# Nanobody swaps against a carrier domain-containing protein

Target, a carrier domain-containing protein: MSVKSARPRPAEQTRTGDPVTENRAAVCKAAYERPADELEEQVACVIAEVLDVDLVGRRDSFYDFGGTSLAAIRICARIERRLGLRVDPAWLLEHDELADFAEQIRLGAA

Starting nanobody, numbered sequentially: QVQLVESGGGLVQPGGSLRLSCAASGFTFSDAFLTWVRQAPGKGPEWIADIYGDETWYRDDSTKGRFTISRDNAKNTLYLQMTSLKPEDTALYYCTARDLSGGSFYNAPEYRGPGTQVTVSS

Computed backbone of the complex, before any changes:
Amino acid sequence: MSVKSARPRPAEQTRTGDPVTENRAAVCKAAYERPADELEEQVACVIAEVLDVDLVGRRDSFYDFGGTSLAAIRICARIERRLGLRVDPAWLLEHDELADFAEQIRLGAA
Amino acid sequence: QVQLVESGGGLVQPGGSLRLSCAASGFTFSDAFLTWVRQAPGKGPEWIADIYGDETWYRDDSTKGRFTISRDNAKNTLYLQMTSLKPEDTALYYCTARDLSGGSFYNAPEYRGPGTQVTVSS
Repeated sequence: MSVKSARPRPAEQTRTGDPVTENRAAVCKAAYERPADELEEQVACVIAEVLDVDLVGRRDSFYDFGGTSLAAIRICARIERRLGLRVDPAWLLEHDELADFAEQIRLGAA
Repeated sequence: QVQLVESGGGLVQPGGSLRLSCAASGFTFSDAFLTWVRQAPGKGPEWIADIYGDETWYRDDSTKGRFTISRDNAKNTLYLQMTSLKPEDTALYYCTARDLSGGSFYNAPEYRGPGTQVTVSS
């Protein structure tokens, strides 16, 4: 997967300037499932920040929140900075549910 | 020998404007994922804006309404135009770069400049 292959739409800039974040329930029909451990919780927090949603559940899809290749790069960069783990955006693009992505991070950790 | 050197910071009154520059060398600037980050004393880093190619991302609409990220590939320079500055914007501002010309984010190291201080005070 090439980091050059996809671009966020200008719509990313449409986050209204104030504290407004999107409600998960407006985007996802499935019931919220809490992150299972600290890694899942921290990754969910980063995804929520980058995609401007209030909450990300462990079975929620990155794409359902409007995830893009650029967003995946931003998510991975923040995870590296906050957790000290090396992370590949391809893992998130291919394993789009939070729990599955977190498992790829665990498998890649040395 | 990668270099990132920020400039344009300083002391400014609330409501003022500054233009920060990040001069780059030693990597393929046009294929870099570029970020402005700020860090205030006692706080963690805050990623303000990213640019890759001609695509931009901002932390929130308040940032987009006051700050503009841009790049000039002919000058190998990244910019952050800041307007309507507030005391809360006081921080060390630095740029980061990840050279993606090799096609792999995972293997691309992240370079970071020493930063330029922005102080917004009446």

Every structure here, and every gain, loss or lack of change in binding, is computed rather than measured.

## The CDR2 edge and the CDR3 loop

What does E55Y do to a binder CDR2 glutamate that only grazes target L70?

Prediction: Binding is essentially unchanged, and the starting design remains the parent sequence. In a shifted pose, Y55 hydrogen-bonds to target R9 and rests against R9 and L70, but these added contacts bring no evident benefit.

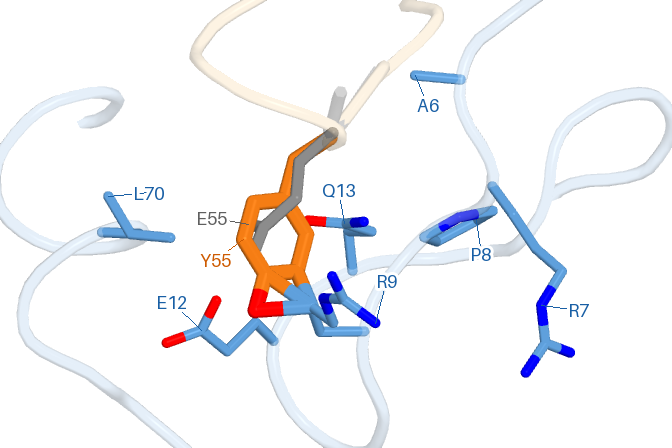
E55Y near target R9 and L70, with the old binder overlaid on the new pose, the old side chain gray, the new one orange and target residues blue. Dashes in these pictures mark polar contacts in a single prediction; the discussion ignores those that don't recur across predictions.

Binder Y106, in CDR3, lies against target R86, V87, D88 and W91, with a backbone hydrogen bond to R86. What follows from Y106G?

Prediction: The candidate ranks worse and has no reliable pose. Glycine probably gives up the ring's broad packing and loosens the loop.

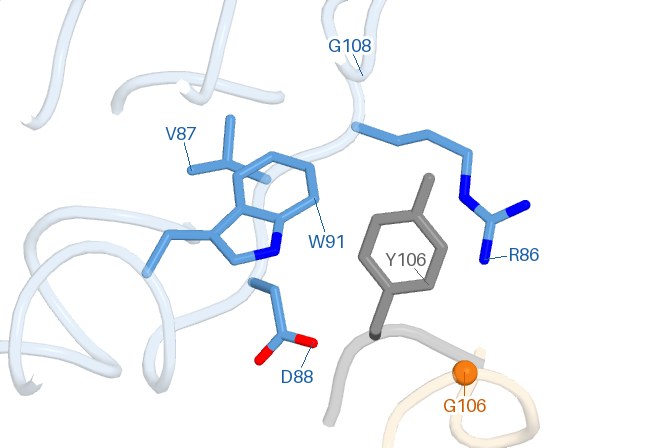
Y106G overlaid on the parent's pose, beside target R86, V87, D88 and W91.

## Around target I73 and R74

Binder T35 grazes target R81, binder D50 forms a salt bridge with target R74, and binder R59 has no steady partner. How do T35V, D50K and R59N fare together?

Prediction: Modelled binding is far weaker, and the pose is uncertain. A lysine facing target R74 would replace attraction with repulsion, though that swap is not tested alone.

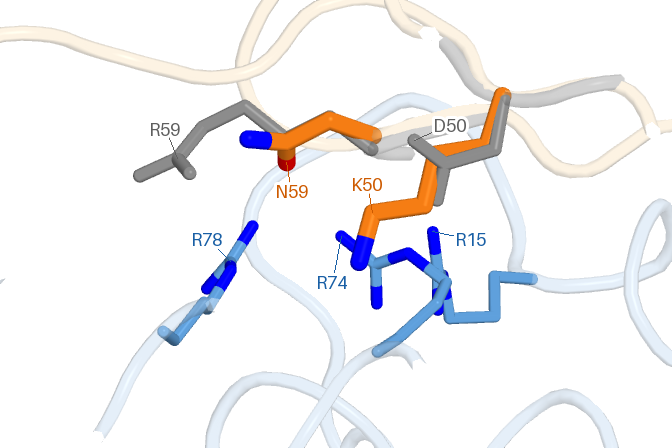
D50K and R59N overlaid on the parent's pose, with target R15, R74 and R78.

What happens when F33L replaces the binder's CDR1 ring that sits against target I73 and R74?

Prediction: The swap is predicted to diminish binding. No dependable pose emerges, suggesting that this particular parent relies on the ring's packing.

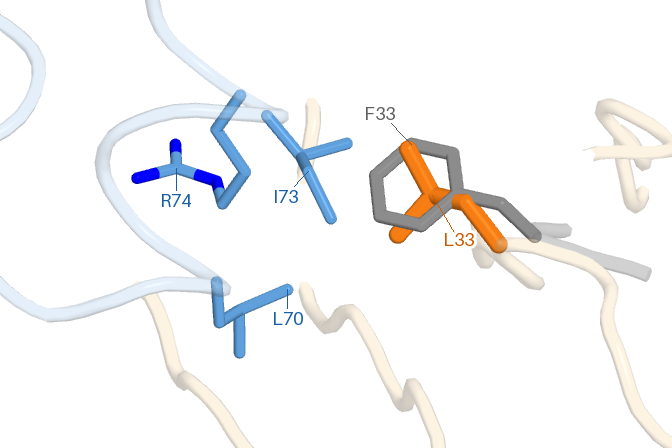
F33L beside target L70, I73 and R74.

## Side chains of CDR3 and CDR1

What about Y106W, which enlarges the binder ring lying on target R86, V87, D88 and W91?

Prediction: This candidate ranks worse and cannot be placed with confidence. Since glycine also falls short, the site seems to suit tyrosine's size and shape.

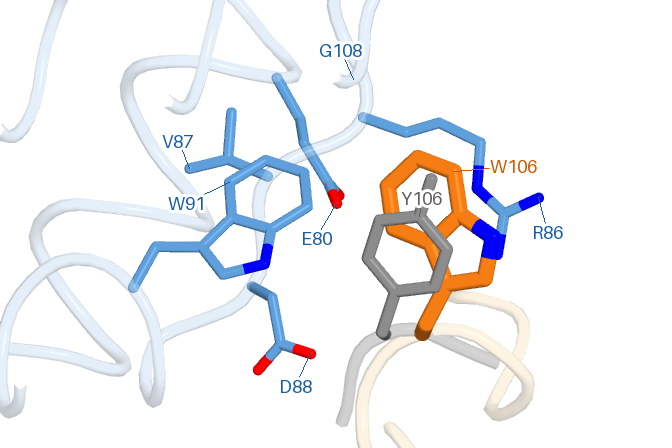
Y106W overlaid on the parent's pose, near target R86, V87, D88 and W91.

Binder L100, in CDR3, makes no steady target contact. What is the effect of L100V?

Prediction: Expected binding is weaker, with no settled pose. The contacts do not explain this, though valine might alter the loop's shape.

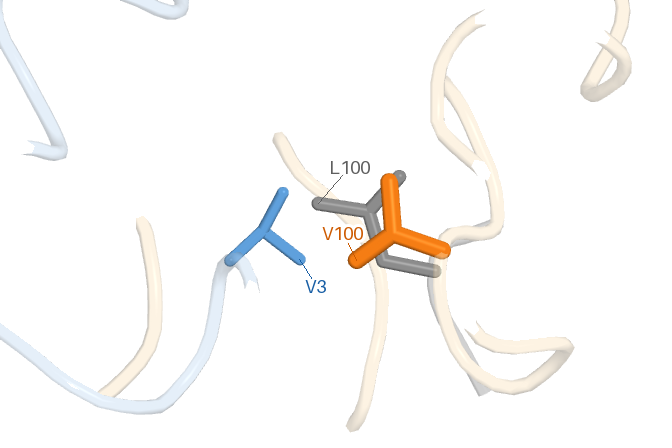
L100V overlaid on the parent's pose, with target V3.

How does F33I fare, putting isoleucine where the binder's ring meets target I73 and R74?

Prediction: It ranks far worse, and its placement is uncertain. Isoleucine branches closer to the backbone than leucine does, which may make it the more awkward fit.

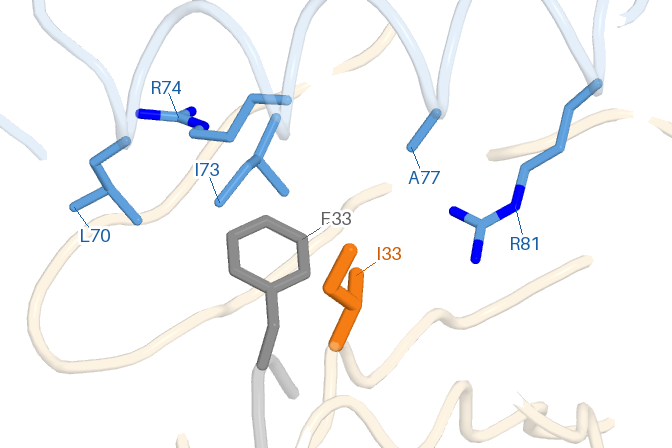
F33I among target L70, I73, R74, A77 and R81.

## Where CDR2 and CDR3 meet the target's helices

Binder E110 forms a salt bridge with target R81, while binder Y58 and S101 lack steady contacts. What comes of combining Y58E, S101Y and E110D?

Prediction: The combination is predicted to boost binding and becomes the parent sequence. The shorter D110 keeps the salt bridge as the pose shifts. Binder W47 now reaches target A77, and binder T56 gains a backbone hydrogen bond to target R74. Extra negative charge may suit this arginine-rich surface, but no single swap can be credited.

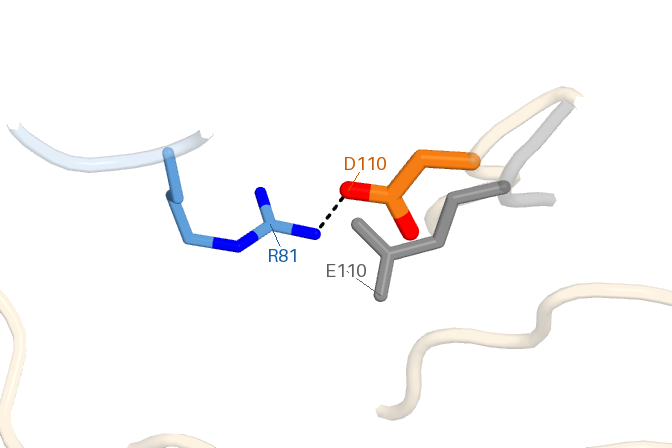
E110D beside target R81.

In the binder's CDR2, Y52 touches target L70, W57 lies along target R74 and R78, and D54 has no steady partner. What do Y52W, D54Y and W57F do together?

Prediction: Computed binding is much weaker, with no trustworthy pose. Resizing both rings may spoil their fit, and losing an acid may also matter, but these effects cannot be separated.

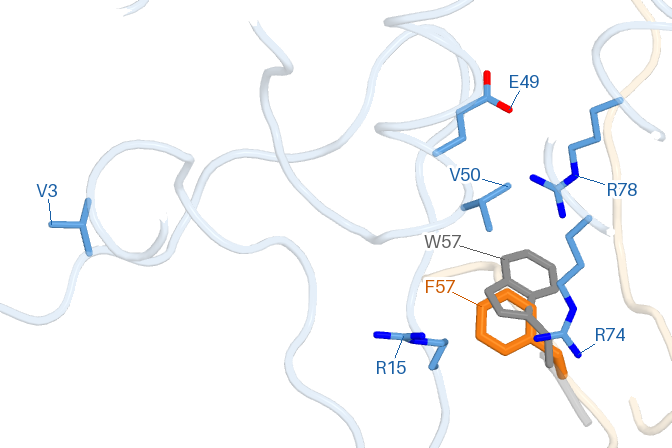
W57F with target E49, V50, R74 and R78.

Binder F105, in CDR3, nestles among target I73, C76, A77, E80 and P89. What does F105V change?

Prediction: The candidate ranks worse. Valine retains only the contact with target P89, so it is probably too short to fill this largely nonpolar patch.

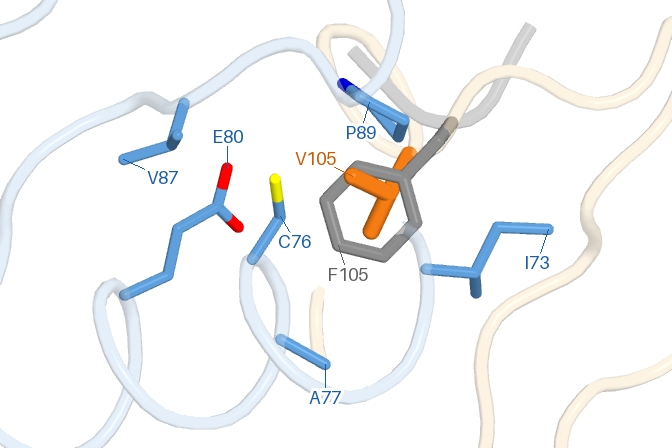
F105V among target I73, C76, A77, E80, V87 and P89.

What if Y101S restores serine at a binder CDR3 position where tyrosine has no steady target contact?

Prediction: Modelled binding is stronger, and this becomes the parent sequence, retaining Y58E and E110D. Serine has no steady partner either, but binder E55 gains a backbone hydrogen bond to target R74, and binder T96 hydrogen-bonds to target R81. The benefit is probably indirect, perhaps through how the loop settles.

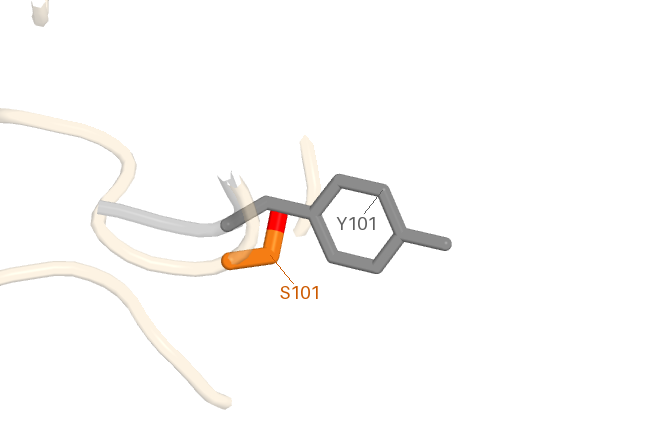
Y101S, with no target residue close enough to be drawn.

## Charges around the target's arginines

Binder T96 hydrogen-bonds to target R81, and binder E55 touches target L70 and makes a backbone hydrogen bond to R74. Binder D54 has no steady contact. How do D54T, E55D and T96R fare?

Prediction: Together they rank far worse. D55 preserves the glutamate's contacts, but R96 brings positive charge close to target R81. The binder also loses hydrogen bonds from T56 to target R74 and from W57 to target V50, plus R59's salt bridge to target E49. Repulsion is a plausible cause, although T96R is not isolated.

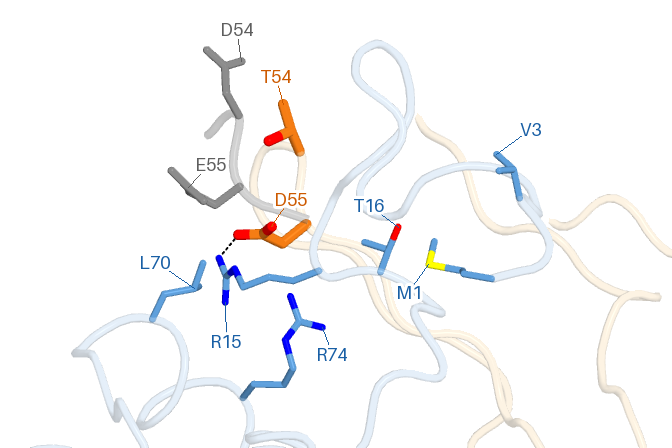
E55D and D54T near target R15, T16, L70 and R74.

Binder R59, in CDR2, now pairs with target E49 while sitting near the like charges of target R78 and R82. What does R59F do?

Prediction: The swap is predicted to diminish binding sharply. Phenylalanine leans on target R78, but the salt bridge disappears, the pose shifts, and binder W57 loses its hydrogen bond to the backbone of target V50. In this parent, the charge pair apparently outweighs the nearby repulsion.

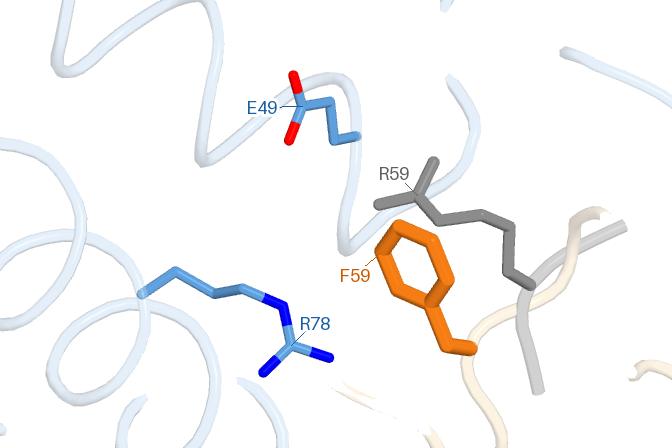
R59F with target E49 and R78.

Binder D50 forms salt bridges with target R74 and R78, binder Y106 covers target R86 to D88 and W91, and binder Y111 has no steady contact. What follows from D50S, Y106R and Y111F?

Prediction: Expected binding is far weaker, and no reliable pose is found. Removing an acid and placing arginine near target R86 could both hurt, though each swap's share is unknown.

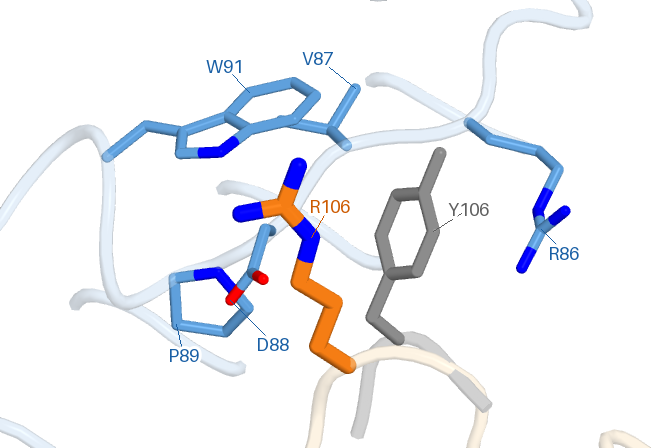
Y106R overlaid on the parent's pose, beside target R86, V87, D88, P89 and W91.

## Contacts near target L70 and R86

Binder F33 now rests against target L70, I73 and R74. How does F33L fare in a parent carrying Y58E and E110D?

Prediction: It ranks better and becomes the parent sequence. Leucine only brushes target I73, R74 and A77. Elsewhere, binder W47 trades target A77 for R82, binder D60 reaches target V20, and binder F105 adds target V87, while binder T56 loses its backbone hydrogen bond. The smaller side chain may let this parent settle differently. The same swap ranks worse in the starting design, so its value depends on the surrounding sequence.

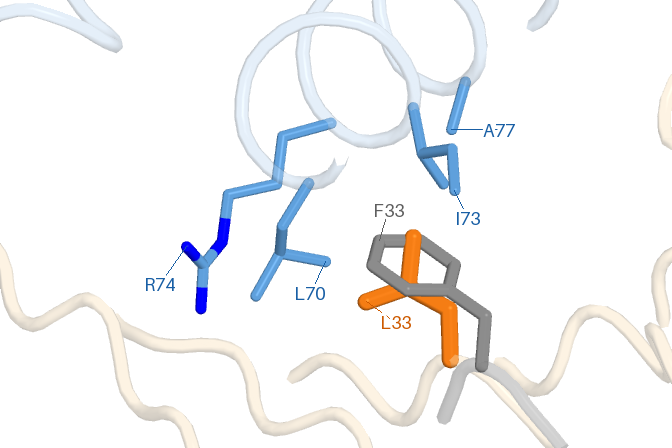
F33L beside target L70, I73, R74 and A77.

Binder Y52 touches target L70, binder N107 hydrogen-bonds to target R86, and binder Y111 now has a backbone hydrogen bond to target R81. What do Y52F, N107P and Y111F bring?

Prediction: Computed binding is weaker, so the parent sequence stays. F52 still meets target L70, but the hydrogen bonds from binder positions 107 and 111 vanish. Binder Y106 loses target V87 and bonds differently to R86. Proline may distort CDR3, though the other swaps could contribute.

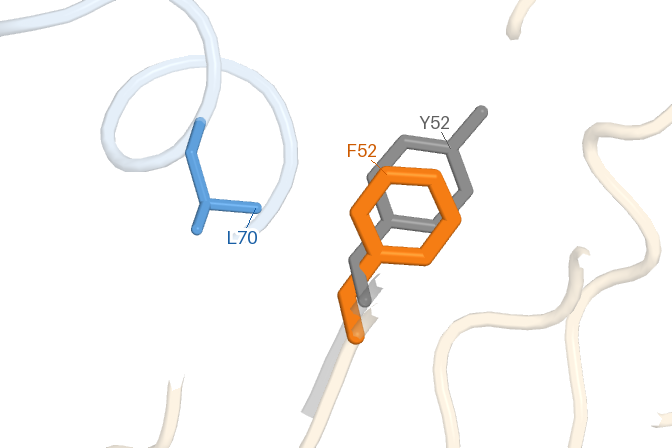
Y52F beside target L70.

## The whole interface

The best candidate carries F33L, Y58E and E110D. It ranks far better than the start, and its interface is predicted with confidence.

Its sequence: QVQLVESGGGLVQPGGSLRLSCAASGFTFSDALLTWVRQAPGKGPEWIADIYGDETWERDDSTKGRFTISRDNAKNTLYLQMTSLKPEDTALYYCTARDLSGGSFYNAPDYRGPGTQVTVSS

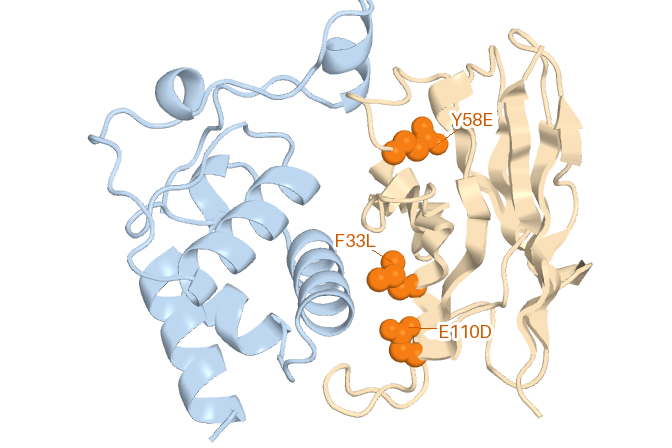
The final complex, with the target pale blue, the binder pale orange and side chains that differ from the start as orange spheres.

What does this target want from a binder?

The predictions favor complementary charges. Acidic binder D50 faces target R74 and R78, and binder D110 faces target R81. The binder's arginines R59 and R98 pair with target E49 and E80, respectively.

They also favor well-fitted aromatics: binder F105 on the patch around target I73, A77 and P89, and binder Y106 across target R86 to D88 and W91. Binder W47 and W57 lie along the target's arginines, and binder Y52 covers target L70. At binder position 33, leucine is favored only with E58 and D110 present, and at 101 serine is preferred to tyrosine.

The binder swaps to avoid, by these predictions, are F33I, R59F, L100V, F105V, Y106G and Y106W. Combined swaps also argue, less directly, against removing the acid at 50, adding positive charge at 96 or 106, or putting proline at 107.